# Design review: an antibody Fv against a DUF4327 family protein

The target is a DUF4327 family protein from Cyanobacteriota: MNQQVIHPMVKLQRHVRSLVDSKIVKPNDSIWKIAFLYGDEWQFWKKELQEFEFSMQDPISELLAVEAWDEE

The starting Fv, with its heavy chain (HC) and light chain (LC) each numbered sequentially: VH: EVKLEESGGGLVQPGGSMKLSCVASGIDFSDAMMSWVRQSPEKGLEWVAEIYSNTPPSATHYAASVKGRFTISRDDSKSSVYLQMNNLRPEDTGIYYCTTYDDDYISKIYWGQGTSLTVSS VL: DIVLTQSPASLAVSLGQRATISCRASESISTLDRNQLNWFQQRPGQPPKLLIYAASKLASGVPARFSGSGSGTDFSLNIHPMEEDDTAMYFCQQYLKSPFTFGGGTKLEIK

Modelled complex:
């Protein structure tokens, strides 16, 4: 049984890349800038980010550089 | 309990300099973003500056009215944020608040009591 | 910097009536299907208090008589019914782009 499920973090990356392309945020900006835009939903994304050892202080560019997300 | 305590305000002449400090407790300061918001009778609330991390210049932002004159900085070992203010003008007069956001509940905003700055001859 | 223009600068409203305050942004502040706008209330002698975030969502503990609406560049704060405790300054703030600028404020009083 081979059903492809897109990892939640791929969806975040896609939205953040769109924000960079639209010049709403910059690659060197802190992940905090993303947090403000997501508001109520941020607790979910913060938990996901912590599982991959990201912090709020990390630049958006490091988030965008991840090519594969694995459950750890 | 989150507490933010500002200090360093006072009276200063136009063209002078002043440094404000804010000490934070009850938060994980290493992950925190910090900002300064000022208030005057003439202009109301005005976002002045913000700092996200100690690393590269893109970690700070300033209101156009203070860019080039004010510098925000932080010392994580002291859980403190600073605002160095140079070339002060009478229109910089006001109450300066230190603010931060809860890192889990993003809409929750913490404010200090404010420190008063008067720029006058 | 994104400029927010509030109107009116002051407003007097009778008890029980409707107060409406406008905020216009110099560019769209919508993204992620959200409007990145806060409304703050500041009563005399107090720091500001968040009323509305995302243009229309009530902050915790805020009564339902406060509401926010609008999208893109044009936004409104509505207070109905007006109560005595609502005498305050009201500010909009955008948080799409740093620095997170405020509107000029609206003084709301009981008529």

All structures and binding outcomes here are a model's predictions, not measurements.

## Light-chain contacts and the neighboring heavy-chain loops

Trial 1 makes LC L32I in the starting design, which serves as the template until a variant outperforms it. LC Leu32, in CDR-L1, rests against target His15, Leu37 and Tyr38. The change is predicted to weaken binding greatly, and no reliable bound structure emerges. Isoleucine is just as hydrophobic but branches closer to the backbone, so shape is the likely problem.

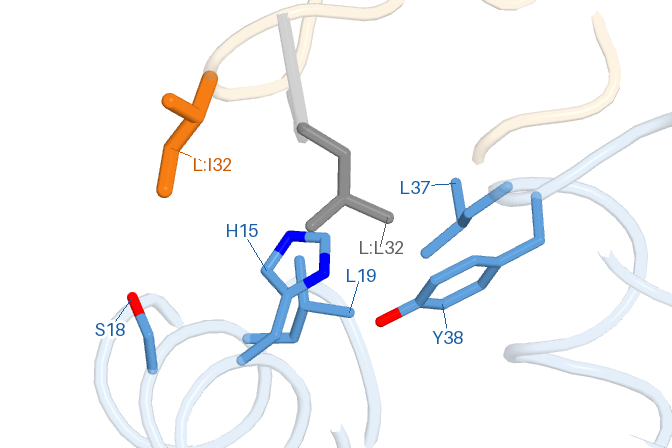
LC L32I near target His15, Leu37 and Tyr38, with the old side chain in gray, the new one in orange and target residues in blue. Only one of the repeated predictions is pictured each time, with dashes for its possible hydrogen bonds; only those that persist from model to model count as bonds in the text.

Trial 2 combines HC A32L/E50Y/D102S. The backbone of HC Ala32 hydrogen-bonds to target Gln57, while HC Glu50 and Asp102 only graze target Lys33 and Trp32, respectively. With these changes included, the binder is expected to fall far short of the template. It cannot be placed with confidence. The larger side chains may crowd the loops, but no single change can be blamed.

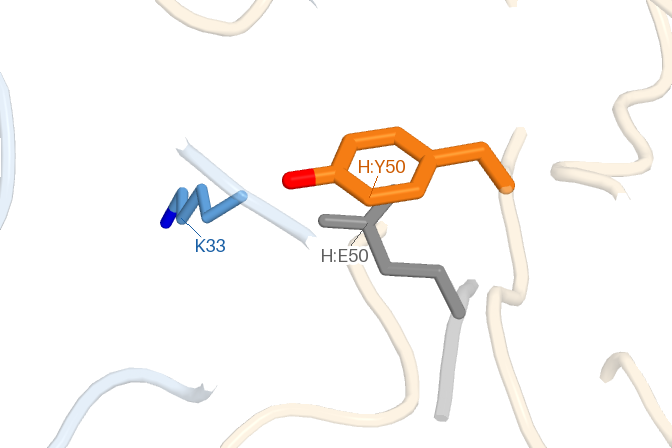
HC E50Y beside target Lys33.

Trial 3 makes LC L96F in CDR-L3, where leucine lies against target Ile24. When introduced, the change severely impairs predicted binding. The model settles on no convincing complex, perhaps because a rigid aromatic ring does not fit the space leucine occupies.

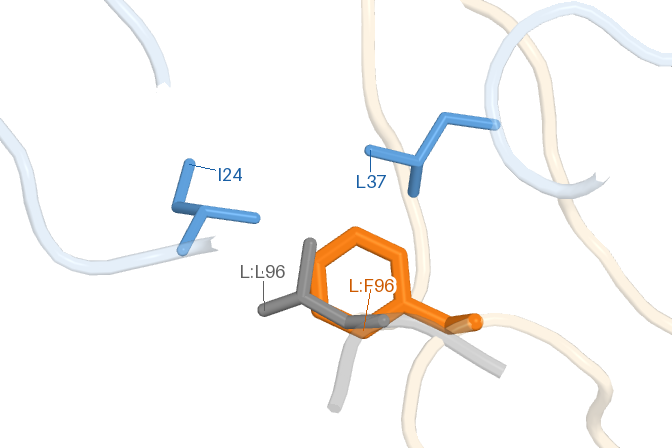
LC L96F with target Ile24 and Leu37.

Trial 4, LC Y53R, replaces a framework tyrosine that touches target Asp40 and hydrogen-bonds to it. Under this change, modelled binding is essentially unaffected, and the template keeps tyrosine. Arginine still touches target Asp40 and now forms a salt bridge with it, apparently an even trade of polar interactions.

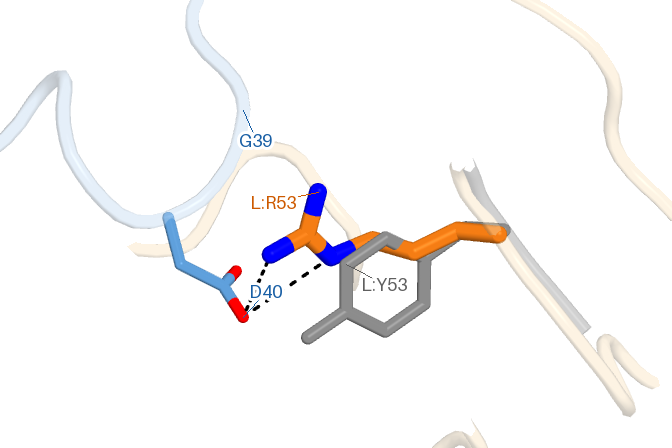
LC Y53R beside target Gly39 and Asp40.

Trial 5 changes CDR-H3 by HC D103Q. The aspartate contacts target Trp32 and holds target Lys46 through both a salt bridge and a backbone hydrogen bond. What follows is no net effect on predicted binding, and the change is set aside. Glutamine loses the salt bridge but keeps the backbone bond and the contact with target Trp32. The charge may be dispensable because HC Asp104 also pairs with that lysine.

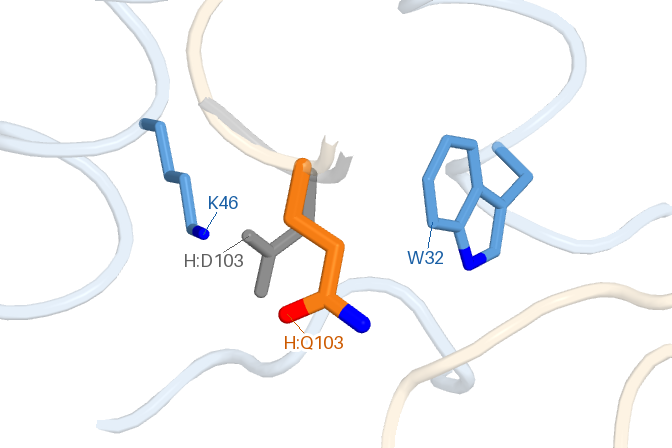
HC D103Q with target Trp32 and Lys46.

Trial 6 makes HC N54D at a CDR-H2 position with no lasting contact to the target. The prediction is a better binder, and this variant becomes the template. Aspartate makes no lasting contact either, so direct interactions do not explain the gain. An effect on loop shape or longer-range electrostatics is possible.

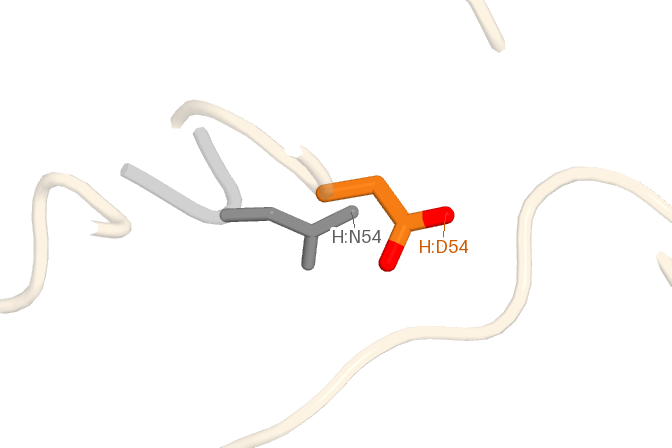
HC N54D, with no target residue close enough to be drawn.

## Around target Trp32, Phe36 and Tyr38

Trial 7 combines HC Y52E/S53F/Y105T. HC Tyr52 lies across target Ser30, Trp32, Lys33 and Phe36; it and HC Ser53 make backbone hydrogen bonds to target Gln57, and HC Tyr105 touches target Gln43. Together the changes are predicted to weaken binding sharply, leaving no dependable bound arrangement. Swapping a ring for a charge beside the target's aromatic residues is a plausible cause, though this trial does not isolate it.

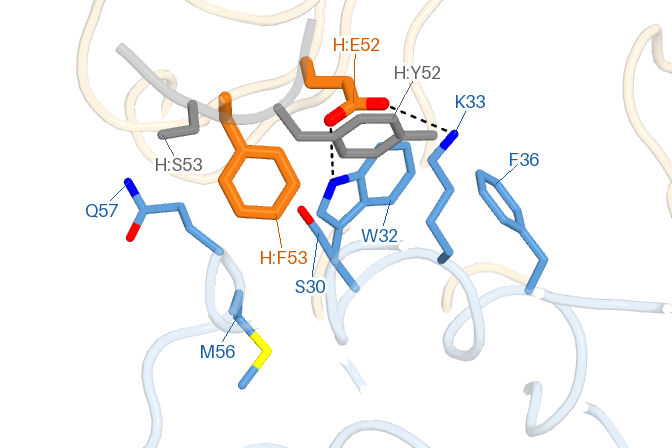
HC Y52E/S53F among target Ser30, Trp32, Lys33, Phe36 and Gln57.

Trial 8, LC R34G, removes a CDR-L1 arginine that leans on target Tyr38 and forms a salt bridge with target Glu41. With glycine here, the binder is expected to underperform the template by a wide margin. Its position on the target becomes uncertain. Glycine can supply neither the charge nor the packing, and may also loosen the loop.

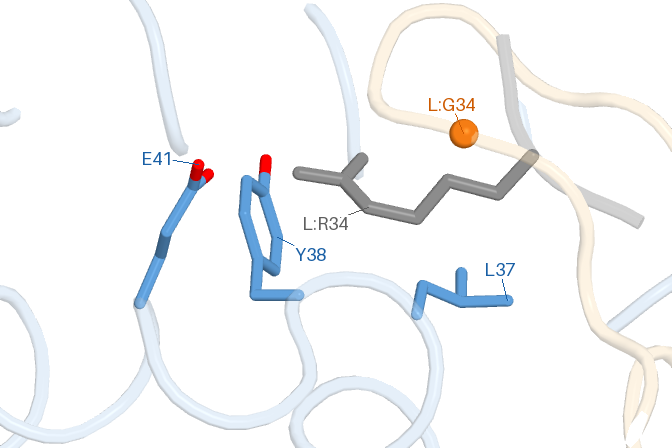
LC R34G near target Leu37, Tyr38 and Glu41.

Trial 9 makes HC Y101G in CDR-H3, where tyrosine sits against target Trp32 and Phe36. Once introduced, the change strongly impairs modelled binding. Glycine only brushes target Trp32, HC Asp31 and Ala32 lose their backbone bonds to target Gln57, and HC Tyr105 leaves target Gln43. The tyrosine probably both covers the aromatic patch and helps seat the surrounding loops.

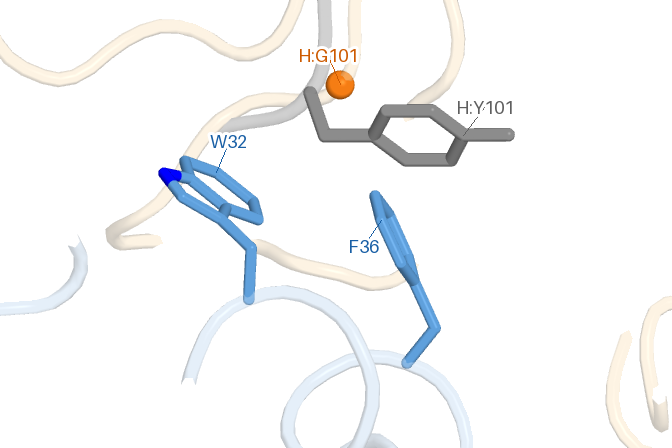
HC Y101G with target Trp32 and Phe36.

Trial 10, LC L32V, returns to the leucine that meets target His15, Leu37 and Tyr38. Under this change, predicted binding is much worse. Valine holds no steady contact, and although HC Ser107 gains a hydrogen bond to target Asp40, other links disappear, including the salt bridge from HC Glu50 to target Lys33. Valine and isoleucine both branch at the beta carbon, suggesting that this site needs leucine's bulk farther from the backbone.

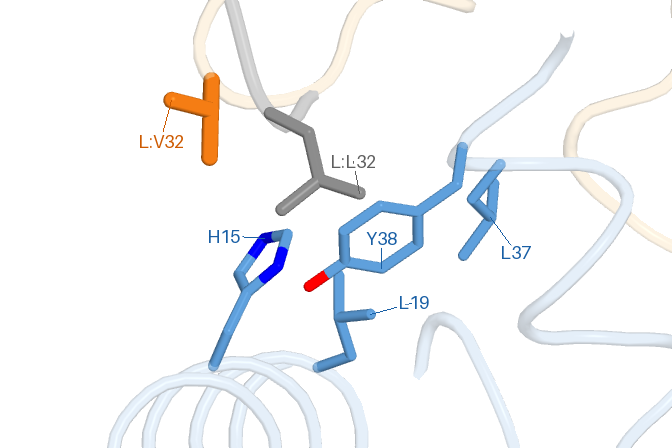
LC L32V near target His15, Leu19, Leu37 and Tyr38.

## Target Gly39, Ile24 and the aromatic patch

Trial 11 changes CDR-H3 by HC S107P, at a serine that only skims target Asp40. What follows is an enhancement of predicted binding, and proline joins the template. Its ring settles against target Gly39 and Asp40, and LC Arg34 gains a salt bridge to that aspartate, while HC Tyr105 loses touch with target Gln43. Proline may help by adding close packing and stiffening the loop in a suitable shape.

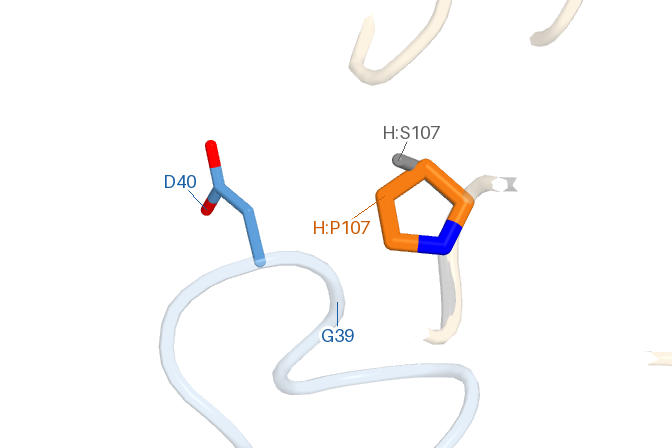
HC S107P beside target Gly39 and Asp40.

Trial 12 makes LC L96I at the leucine touching target Ile24. The variant is predicted to be on par with the template and is not carried forward. Isoleucine keeps the contact, while LC Thr31 now reaches target Ile24 and LC Leu32 reaches target Leu19. Set beside the phenylalanine result, this suggests that an aliphatic side chain of this size suits the site, whichever way it branches.

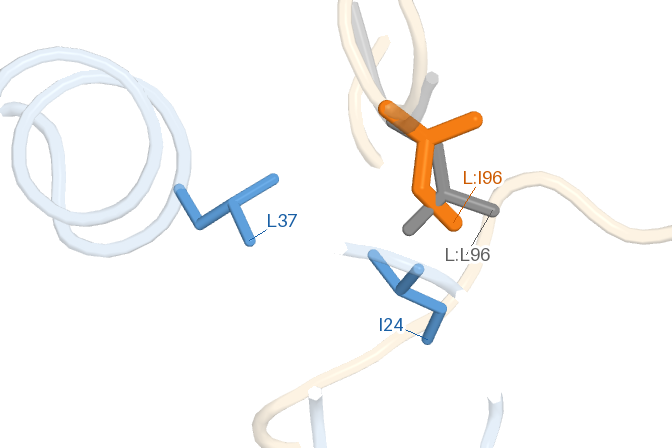
LC L96I with target Ile24 and Leu37.

Trial 13, HC Y52H, alters only the tyrosine spanning target Ser30, Trp32, Lys33 and Phe36. The change is predicted to weaken binding substantially. Histidine contacts target Asp29, Ser30 and Lys33 and hydrogen-bonds to the serine, but no longer meets either aromatic residue. HC Ile106 and Pro107 also come away from target Gly39. New polar bonds seem a poor substitute for covering the target's rings.

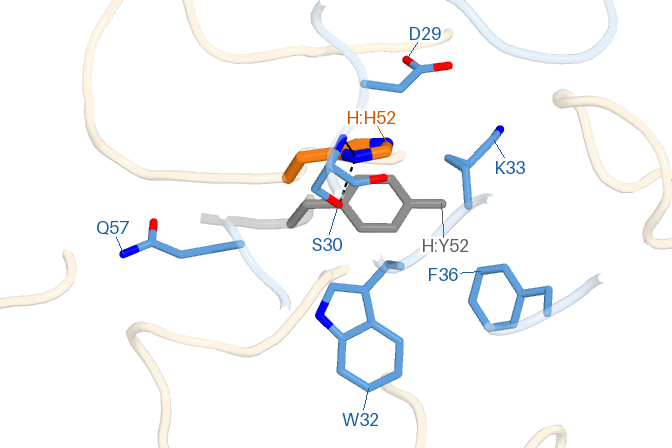
HC Y52H among target Asp29, Ser30, Trp32, Lys33 and Phe36.

Trial 14 makes HC I106V, shortening a CDR-H3 residue nestled among target Trp32, Ala35, Phe36, Gly39 and Trp42. With valine included, the binder is expected to track the template closely, and isoleucine stays. Valine retains all these contacts except target Trp32, which other heavy-chain residues probably cover well enough.

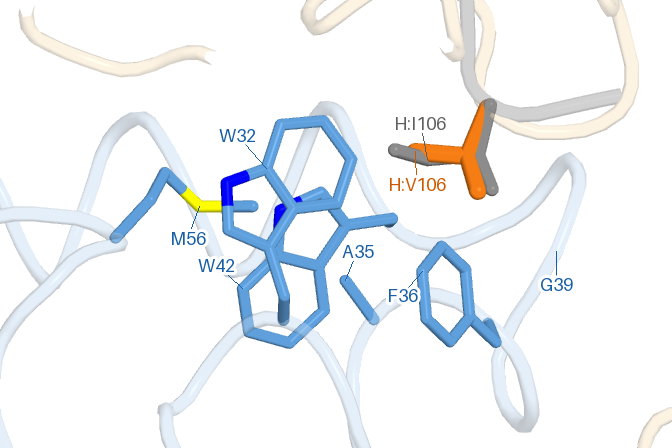
HC I106V among target Trp32, Ala35, Phe36, Gly39 and Trp42.

## The polar rim and the contacts beside target Phe36

Trial 15 combines HC D31E/D103E with LC F100W. HC Asp31 makes backbone hydrogen bonds to target Trp32 and Gln57, HC Asp103 touches target Trp32 and pairs with target Lys46, and LC Phe100 meets target Phe36. Introduced together, the changes improve predicted binding, and all enter the template.

HC Glu31 gives up the bond to target Gln57 but reaches target Ser55 and the backbone of target Met56. HC Glu103 keeps the salt bridge and adds packing against target Lys46, LC Trp100 stays on target Phe36, and HC His61 gains a hydrogen bond to target Asp29. Longer acids and a broader ring may fill the interface better, but their contributions cannot be separated.

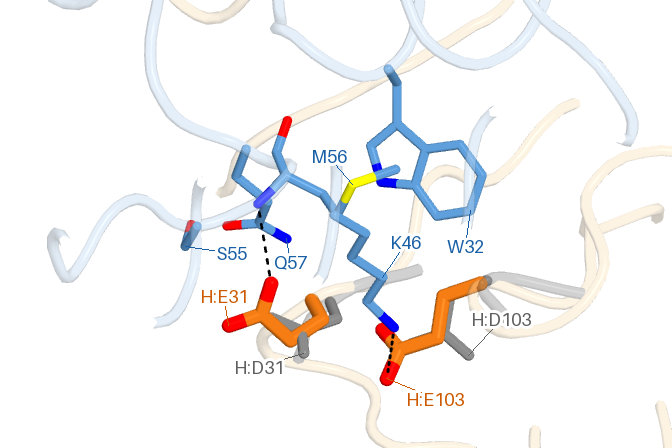
HC D31E/D103E with target Trp32, Lys46, Ser55, Met56 and Gln57.

Trial 16, LC Q36K, replaces a CDR-L1 glutamine that touches target Leu37 and hydrogen-bonds to its backbone. Under this change, computed binding is far worse. Lysine preserves both interactions, yet LC Thr31 loses target Leu37 and LC Arg34 loses target Tyr38. The lysine's own contacts do not explain the drop; an added positive charge near LC Arg34 may disturb the loop.

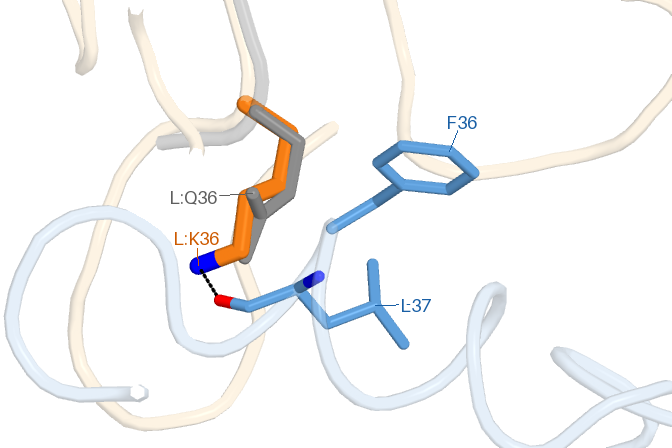
LC Q36K beside target Phe36 and Leu37.

Trial 17 changes the binder by HC Y101V/D104F and LC S98D. HC Tyr101 covers target Trp32 and Phe36, HC Asp104 bonds to target Gln43 and Lys46, and LC Ser98 hydrogen-bonds to target Lys33. What follows is a large predicted impairment.

Valine still touches both rings, but phenylalanine forfeits the salt bridge to target Lys46, and HC Tyr52 slips off target Phe36. LC Asp98 pairs with target Lys33 while sitting close to the like charge of target Asp29. Reduced aromatic cover, the lost salt bridge and repulsion could each contribute.

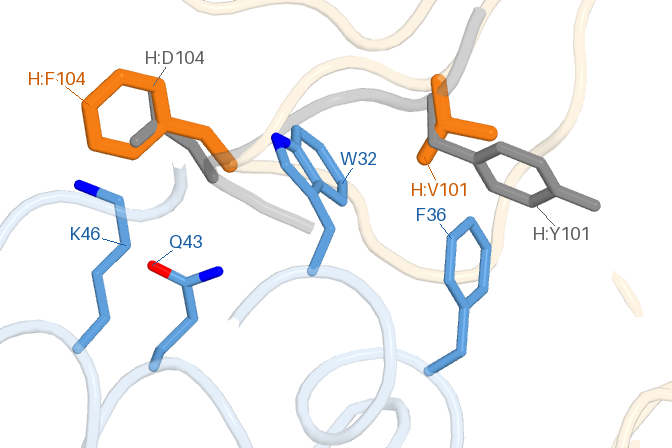
HC Y101V/D104F with target Trp32, Phe36, Gln43 and Lys46.

Trial 18 makes HC S30G in CDR-H1, where serine bonds through its backbone to target Gln57. The model puts this variant about level with the template, which stays as it is. Glycine makes the same bond, so the side chain probably adds little.

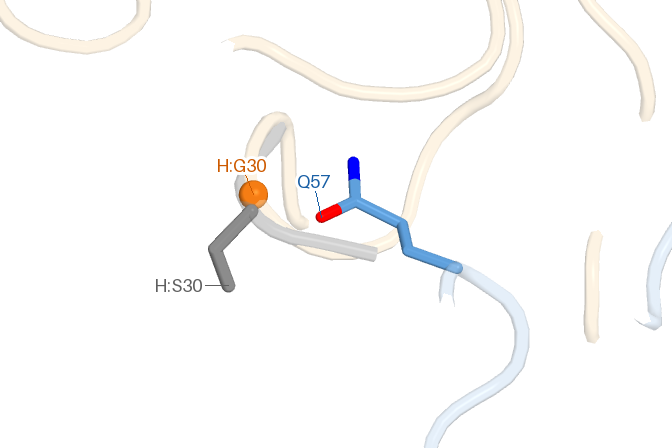
HC S30G beside target Gln57.

## What the target wants from a binder

The best design carries HC D31E/N54D/D103E/S107P and LC F100W, and is predicted to bind far better than the start, with a confidently modelled interface.

Its sequence is: VH: EVKLEESGGGLVQPGGSMKLSCVASGIDFSEAMMSWVRQSPEKGLEWVAEIYSDTPPSATHYAASVKGRFTISRDDSKSSVYLQMNNLRPEDTGIYYCTTYDEDYIPKIYWGQGTSLTVSS VL: DIVLTQSPASLAVSLGQRATISCRASESISTLDRNQLNWFQQRPGQPPKLLIYAASKLASGVPARFSGSGSGTDFSLNIHPMEEDDTAMYFCQQYLKSPWTFGGGTKLEIK

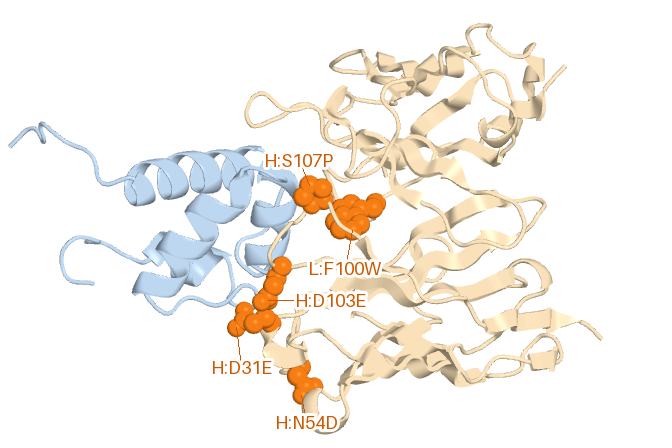
The final complex, with the target in pale blue, the binder in pale orange and side chains that differ from the start as orange spheres.

The predictions favor broad hydrophobic cover of target Trp32 and Phe36, with tyrosines at HC 52 and 101 and isoleucine or valine at HC 106, joined by HC Met33, LC Tyr95 and an aromatic residue at LC 100. Alongside, they favor leucine at LC 32 against target His15, Leu37 and Tyr38, neutral glutamine at LC 36, and leucine or isoleucine at LC 96 against target Ile24.

Around this core, the favored design matches charges: LC Arg34 and Lys57 face the acidic patch of target Asp40 and Glu41, while heavy-chain acids face target Lys33 and Lys46. HC Pro107 and Asp54 each improve predicted binding individually, whereas HC Glu31, HC Glu103 and LC Trp100 are supported only as a set. HC 30, HC 103 and LC 53 show some latitude.

The predictions argue against shrinking the central tyrosines, beta-branching at LC 32, phenylalanine at LC 96, lysine at LC 36 and stripping the side chain from LC Arg34. In these models, extra hydrogen bonds do not make up for lost hydrophobic packing.